The binder covers a patch of its target, a YybH family protein from Alphaproteobacteria, made up of a short stretch of helix, neighboring strands and adjoining loops. The binder is a nanobody of 118 residues, numbered sequentially along the chain rather than by an antibody scheme. All structures and outcomes here are computed predictions, and none has been measured.

Target sequence: MNAAQTPEELHQDLARAYGARDLDGLLALFEADATLVLQPGAFARGSGEIRTALAGFLQLGGVMAVETIEVVPAGDCALTRTFWSIAEAGETKLSAHGVEILHKGEDGRWRFLLDHPFGGDEQARP

Starting nanobody: QVQLQESGGGLVQAGGSLRLSCAASGSIYYGHIMGWYRQAPGKEREFVAAITYLGATKYADSVKGRFTISRDNAKNTVYLQMNSLKPEDTAVYYCAVKFVFSPDFGYWGQGTQVTVSS

This is the structural model for those sequences.
């Protein structure tokens, strides 16, 4: 991991760790007390639950791409919006618009504090 | 929070066809995977087929070329077209839903019986 990370670099690290099937690397991108939204009303909170969810995510296989759409800084935090996809053999299997809250730690690294991988999709806002 | 209702099971002669349907209701959002599993008496439940929201499919080797999974996203319904049925296909067929971050299929229907007579 880079010592001086940006929100955009965090998103690229996510895609890279996914492609490498690096569960420890994926988990390291999250704060220890982070929240990952699994579906409406269901959350993974903290490293143990997030690890389980990420292991499930890796079972999809394929290659992940992440595009950073917007970064809105607020002190040591940022609101971010992304478009991400998973493709296999050149065919897109999944894609969504994510919404995230990132936190910049004292080590200068941005990590997910809250990640809602479908939070920017129209149906996610009933 | 997800409810699944299977239909279309029944009795059919070997070599025949059936079409199963599974309607999903409740808190269904993008990024889910729907699939079919089956369980014969005294055996473990086994994977049959799955389809993602975008239409990517996967099949068990035992059904490739005979079964086709499809979906209608407007109805949140998945279908399993079963052709060239064999007595070995006799089982209770279960519809299941997995959200992409869940390690397993977490929501299951009650099942529909498919019986293939020789």
């Amino acid at each position: 991991m880079n010592a001086a990370q940006t929100p955009e670099e965090l998103h690229q690290d996510l895609a890279r760790a996914y492609g490498a099937r690096d569960l420890d690397g994926l988990l390291a991108l999250f704060e220890a007390d982070a929240t990952l939204v699994l579906q409406p009303g269901a959350f993974a909170r903290g490293s143990g639950e997030i690890r389980t969810a990420l292991a499930g995510f890796l079972q999809l296989g394929g290659v992940m791409a992440v595009e950073t759409i917007e970064v809105v800084p607020a002190g040591d935090c940022a609101l971010t919006r992304t478009f991400w996809s998973i493709a296999e053999a050149g065919e897109t299997k999944l894609s969504a618009h994510g919404v995230e809250i990132l936190h910049k730690g004292e080590d200068g690294r941005w990590r997910f504090l809250l990640d809602h991988p479908f939070g920017g999709d129209e149906q996610a806002r009933p | 929070q997800v409810q699944l209702q299977e239909s279309g099971g029944g009795l059919v002669q070997a070599g025949g066809s059936l079409r199963l349907s599974c309607a999903a209701s409740g808190s269904i959002y993008y990024g889910h995977i729907m699939g079919w599993y089956r369980q014969a008496p005294g055996k473990e439940r086994e994977f049959v087929a799955a389809i993602t929201y975008l239409g990517a499919t996967k099949y068990a080797d035992s059904v490739k070329g005979r079964f086709t999974i499809s979906r209608d996203n407007a109805k949140n319904t998945v279908y399993l077209q079963m052709n060239s049925l064999k007595p070995e296909d006799t089982a209770v067929y279960y519809c299941a839903v997995k959200f992409v971050f869940s390690p397993d299929f977490g929501y299951w229907g009650q099942g529909t019986q498919v019986t293939v007579s020789s």

In the starting model, CDR1 lies against the target's Pro40, Phe118 and Asp121, and CDR2 follows its strand from Thr92 to Leu94. In CDR3, the binder's Phe101 sits among the target's Leu36, Leu38, Ala53, Phe57 and Pro117. Each variant is built on and compared with the reference, the best design so far.

The variant L54A/V100A comes out behind in the prediction. In the reference, the binder's Leu54 rests on the target's Thr92, Lys93 and Leu94, and its Val100 on Leu60 and Phe118. Shortening both probably removes useful nonpolar surface, but the variant has no reliable pose in which to check.

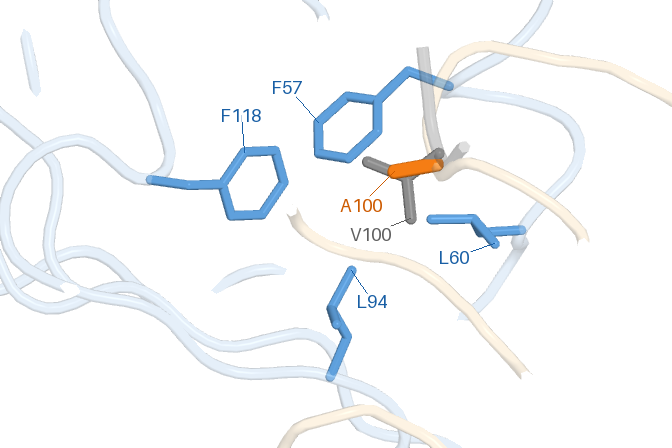
V100A beside the target's Phe57, Leu60, Leu94 and Phe118, with the old side chain gray, the new one orange and target residues blue. The close-ups each come from a single predicted structure, whose polar contacts are dashed; the text counts only contacts that most of the models share.

T52S/F101Y is computed to be unfavorable and cannot be placed with confidence. The binder's Thr52 donates or accepts a hydrogen bond at the backbone of the target's Lys93, as serine also could. Tyrosine would bring a hydroxyl into the nonpolar pocket around Phe101, a plausible cost, although neither mutation is tested alone.

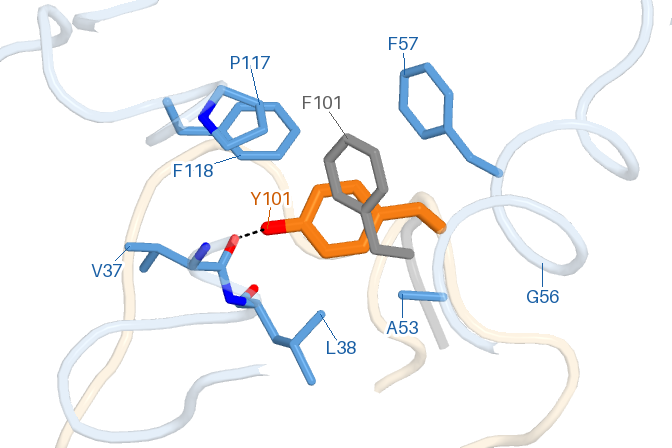
F101Y near the target's Leu38, Ala53, Phe57 and Pro117.

L54E comes out level in the prediction. Glutamate keeps leucine's contacts with the target's Thr92, Lys93 and Leu94 and adds a hydrogen bond to Ser95, while CDR1 contacts shift. The position evidently tolerates a charge, but the reference stays.

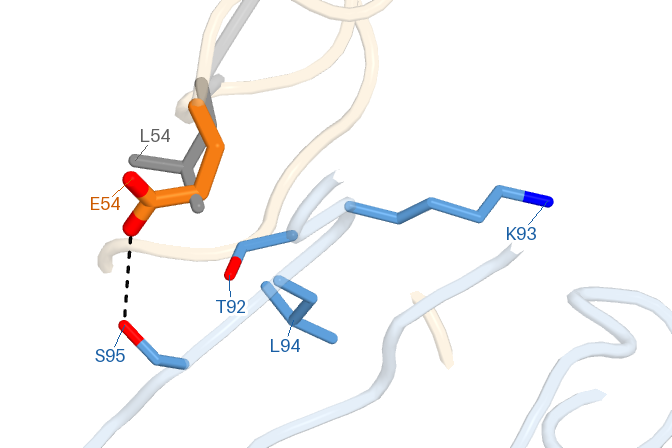
L54E alongside the target's Thr92, Lys93, Leu94 and Ser95.

P103L is superior by the score and becomes the reference. Proline only grazes the target's Gly56 and Gln59, whereas leucine lies against Ala55 and Gly56. These small residues leave the helix surface open, and a longer nonpolar side chain probably covers it better.

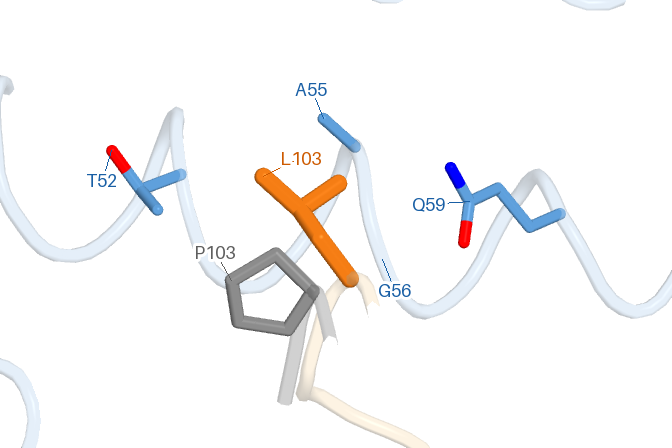
P103L beside the target's Thr52, Ala55, Gly56 and Gln59.

L54I/F101D is computed to be strongly unfavorable, with no dependable pose. Isoleucine is a conservative replacement for the leucine touching the target's Leu94. Aspartate, however, puts a charge where the binder's Phe101 fills a hydrophobic pocket, making it the likelier cause.

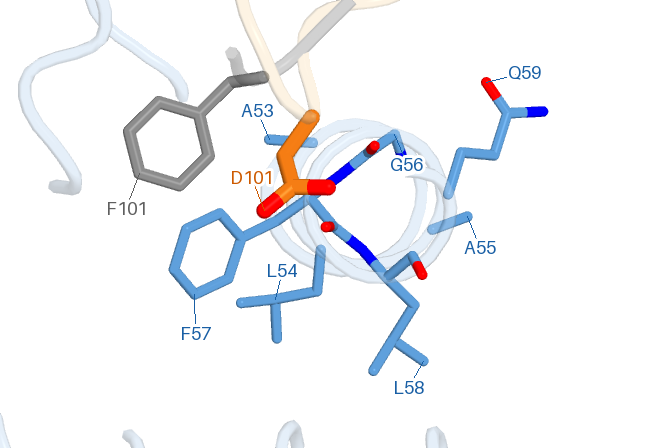
F101D, laid onto the earlier design's pose, near the target's Ala53, Gly56 and Phe57.

Y53L/A56G comes out far behind in the prediction, and its placement is uncertain. The binder's Tyr53 has no persistent target contact, and its Ala56 touches only Lys93. These contacts hardly explain so large a loss, though glycine may loosen CDR2.

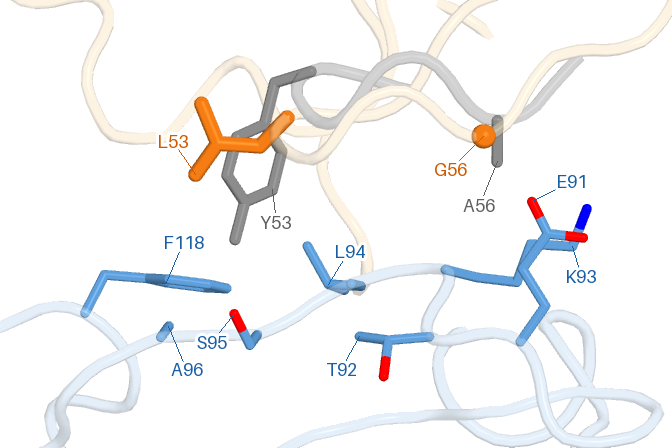
Y53L/A56G near the target's strand from Glu91 to Ala96.

Y29L/G31M/Y53S/L103R is far inferior by the score and yields no trustworthy pose. It replaces the binder's Tyr29, which covers the target's Gln39, Pro40, His116 and Phe118, and puts a charge at the helix contact made by Leu103. It also enlarges Gly31 and shrinks Tyr53, so the damage cannot be assigned.

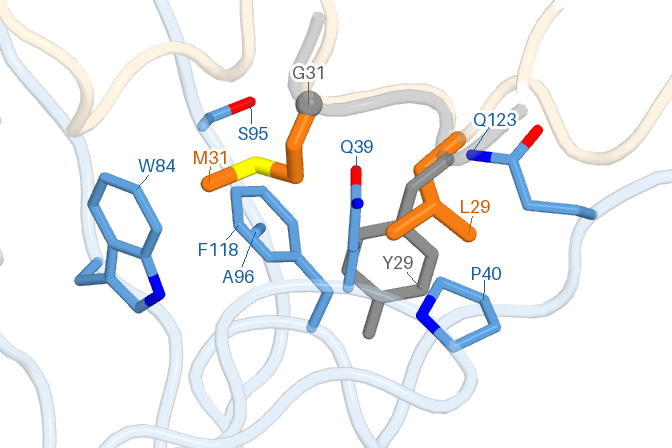
Y29L/G31M, laid onto the earlier design's pose, near the target's Gln39, Pro40 and Phe118.

Y30G is computed to be neutral, leaving the reference in place. The ring's contacts with the target's Phe118, Asp121 and Gln123 disappear. Neighboring residues may compensate: the binder's Ser27 reaches Pro40, and its Tyr29 gains contact with Leu38 and a backbone hydrogen bond to Gln39.

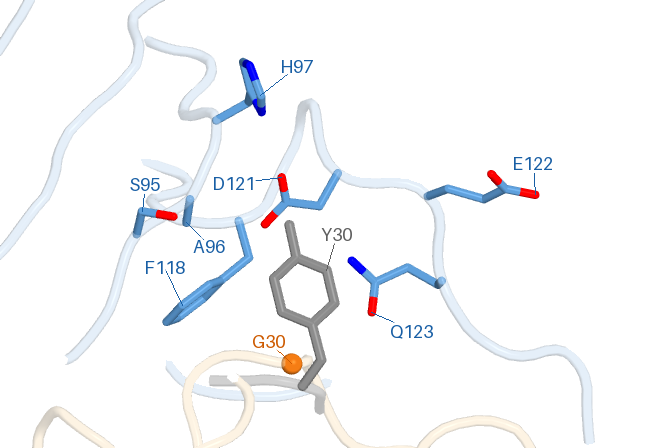
Y30G beside the target's Phe118, Asp121 and Gln123.

G31H/Y53V ties with the reference by the score and is not kept. Histidine settles against the target's Phe118, which glycine scarcely reaches, and position 53 still makes no lasting contact. The gain may be offset by a lost backbone hydrogen bond between the binder's Val100 and the target's Phe57.

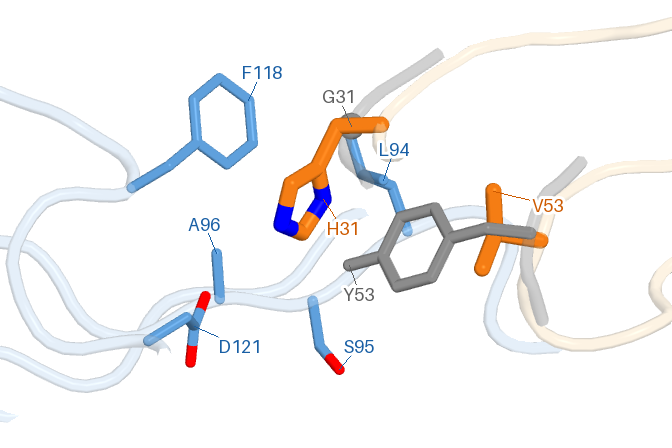
G31H/Y53V near the target's Leu94 and Phe118.

L103I makes no appreciable difference in the prediction, so leucine stays. Isoleucine keeps the contact with the target's Ala55 and trades Gly56 for a backbone hydrogen bond to Gln59. Either aliphatic side chain appears to suit this helix.

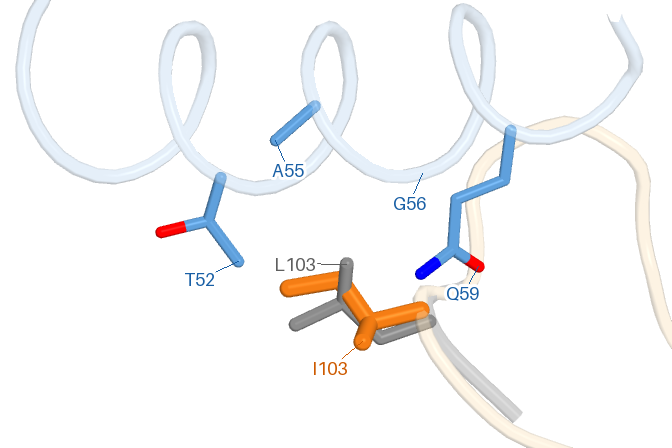
L103I beside the target's Ala55, Gly56 and Gln59.

Y30R/L54E is computed to be strongly favorable and becomes the reference. Like tyrosine, arginine lies against the target's Phe118 and Asp121, but it also forms a salt bridge with Asp121, touches Ala96 and hydrogen-bonds to the Ser95 backbone. Glu54 bonds to Ser95 too and extends leucine's contact with Leu94 to Thr92 and Lys93. Since L54E alone was neutral earlier, the gain probably comes from arginine or from the pairing.

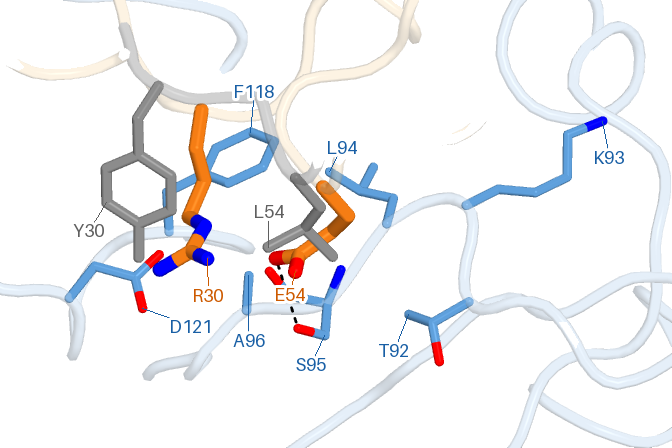
Y30R/L54E with the target's Lys93, Ser95, Phe118 and Asp121.

Y53F is neutral by the score and is not carried forward. Neither ring holds a contact with the target, so removing the hydroxyl changes little.

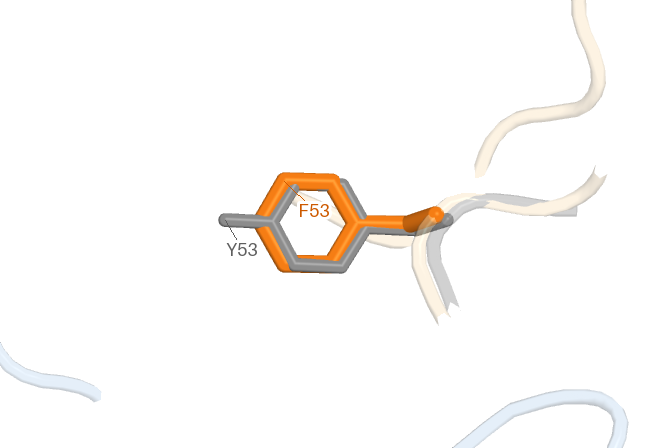
Y53F, with no target residue close enough to be drawn.

G31S/F99N/S102A/F105Y comes out ahead in the prediction and becomes the reference. Where Phe99 merely leaned on the target's Gln39, asparagine hydrogen-bonds to it and to the Leu38 backbone. Ser31 makes firmer contact with Phe118 than glycine did, while positions 102 and 105 remain largely unengaged and a few contacts elsewhere lapse. The new hydrogen bonds are a plausible explanation, but no mutation is isolated.

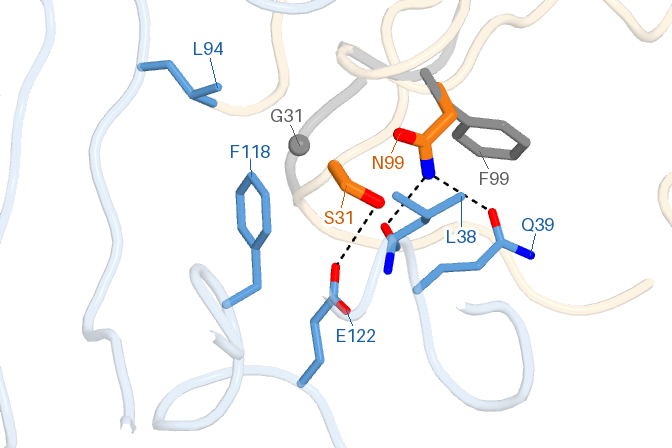
G31S/F99N near the target's Leu38, Gln39 and Phe118.

Y29M/F101D is far inferior by the score, with no well-defined pose. The binder gives up the ring on the target's Gln39 and Pro40 as well as the ring in the pocket. Both variants containing Asp101 fall sharply, consistent with the cost of burying a carboxylate among nonpolar residues.

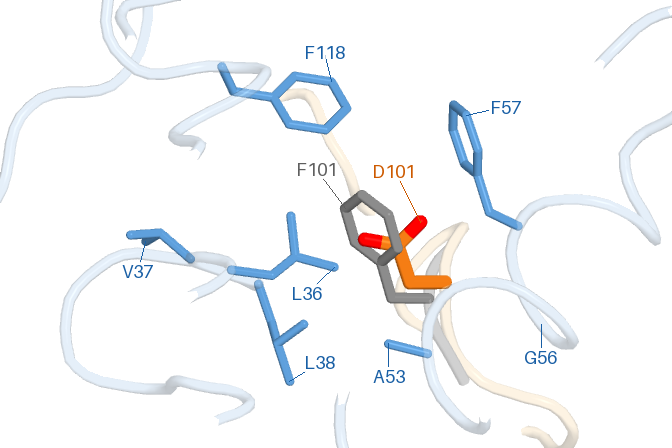
F101D, laid onto the earlier design's pose, among the target's Leu36, Leu38, Ala53 and Phe57.

Y29Q/R30Q/A56Y/L103T is computed to be unfavorable. Gln29 retains the contacts with the target's Gln39 and Pro40, and Tyr56 spreads from Lys93 onto Glu91 and Thr92. Gln30 hydrogen-bonds to Asp121 and the Ser95 backbone but lacks arginine's charge and its contact with Ala96. Thr103 lets go of the target's Thr52 and Ala55, and the binder's Glu54 loses its bond to the Ser95 backbone. Any of these losses could contribute.

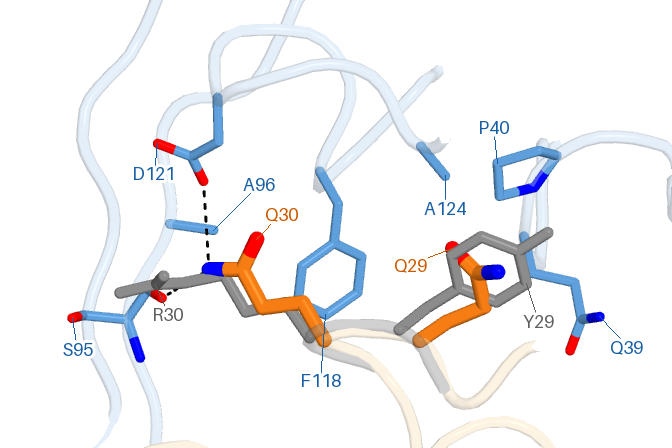
R30Q/Y29Q near the target's Gln39, Pro40, Ser95 and Asp121.

Y29L/I33V/Y53K/L103I comes out far behind in the prediction. Leu29 keeps the target's Gln39 but loses Pro40, and Val33 and Lys53 lose faint contacts with Leu60 and Leu94. Ile103 stays on the helix and was tolerated earlier, which points toward the other three mutations, though their modest contact changes do not explain the size of the drop.

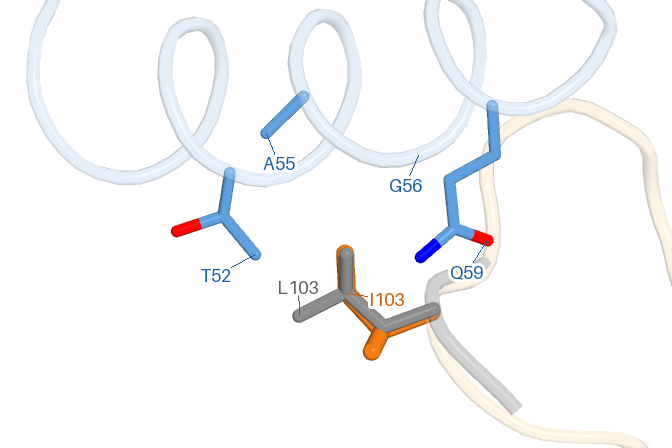
L103I near the target's Thr52, Ala55 and Gly56.

Y29F/T52R is computed to be strongly unfavorable. Phenylalanine preserves tyrosine's contacts with the target's Gln39 and Pro40. Arg52 keeps the hydrogen bond to the Lys93 backbone but brings a positive charge close to that lysine, and the binder's Glu54 loses its contact with Lys93 and a bond to Ser95. Repulsion is the likelier explanation, although the missing hydroxyl may also matter.

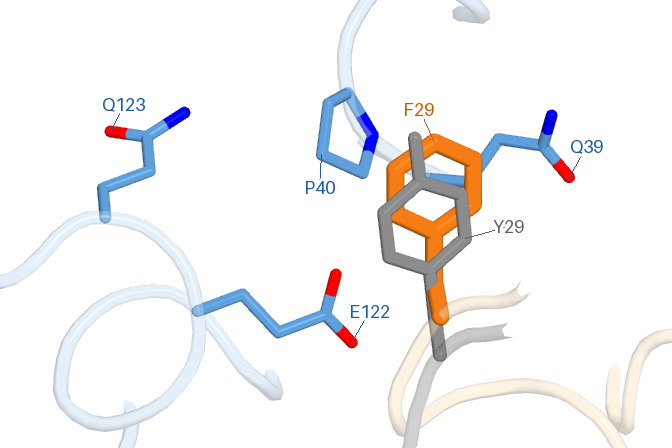
Y29F beside the target's Gln39 and Pro40.

E54Y is inferior by the score. Tyrosine lies on the target's Leu94 and Ser95 and still bonds to the Ser95 backbone, but it loses glutamate's other hydrogen bond to Ser95 and its contact with Lys93. The binder's Arg30 also loses its bond to Ser95, suggesting that the ring disturbs a shared polar network.

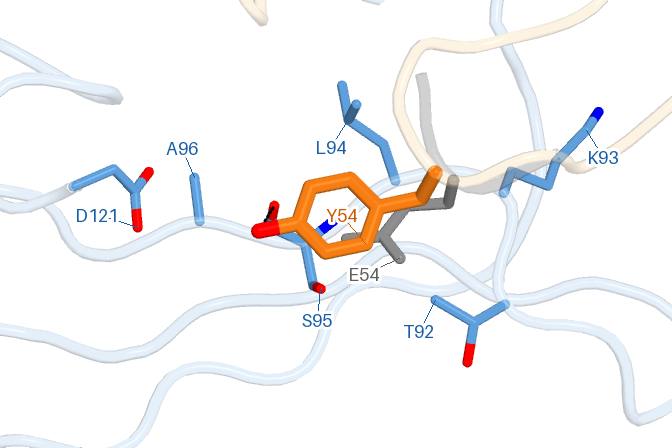
E54Y alongside the target's Lys93, Leu94 and Ser95.

The best design overall carries Y30R/G31S/L54E/F99N/S102A/P103L/F105Y. It comes out far ahead of the starting nanobody in the prediction, with a confidently modelled interface.

Final nanobody: QVQLQESGGGLVQAGGSLRLSCAASGSIYRSHIMGWYRQAPGKEREFVAAITYEGATKYADSVKGRFTISRDNAKNTVYLQMNSLKPEDTAVYYCAVKNVFALDYGYWGQGTQVTVSS

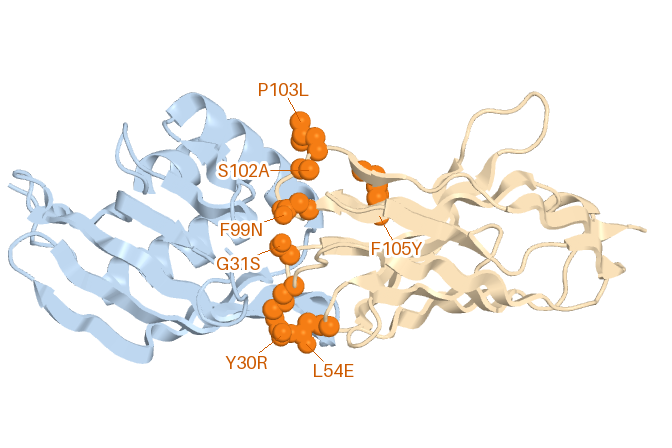
The whole final complex, with the target pale blue, the binder pale orange and side chains that differ from the start as orange spheres.

For this target, the predictions favor a hydrophobic CDR3 anchor flanked by hydrogen bonds. The binder's Phe101 fills the pocket lined by the target's Leu36, Leu38, Ala53, Phe57 and Pro117, with Val100 alongside on Phe57 and Phe118. Leucine or isoleucine at binder position 103 covers the helix at Ala55. Around this core, the favored design sets Asn99 against the target's Leu38 backbone and Gln39, Tyr29 on Pro40 and Ser31 on Phe118. Its Arg30 reaches toward Asp121 and joins Glu54 in bonding to Ser95, while its small, neutral Thr52 holds the Lys93 backbone.

The predictions disfavor a bulky ring in place of Glu54. On the less direct evidence of combined mutations, they also disfavor a charge or hydroxyl at binder position 101, a positive charge facing the target's Lys93, polar side chains at position 103 and replacement of Tyr29.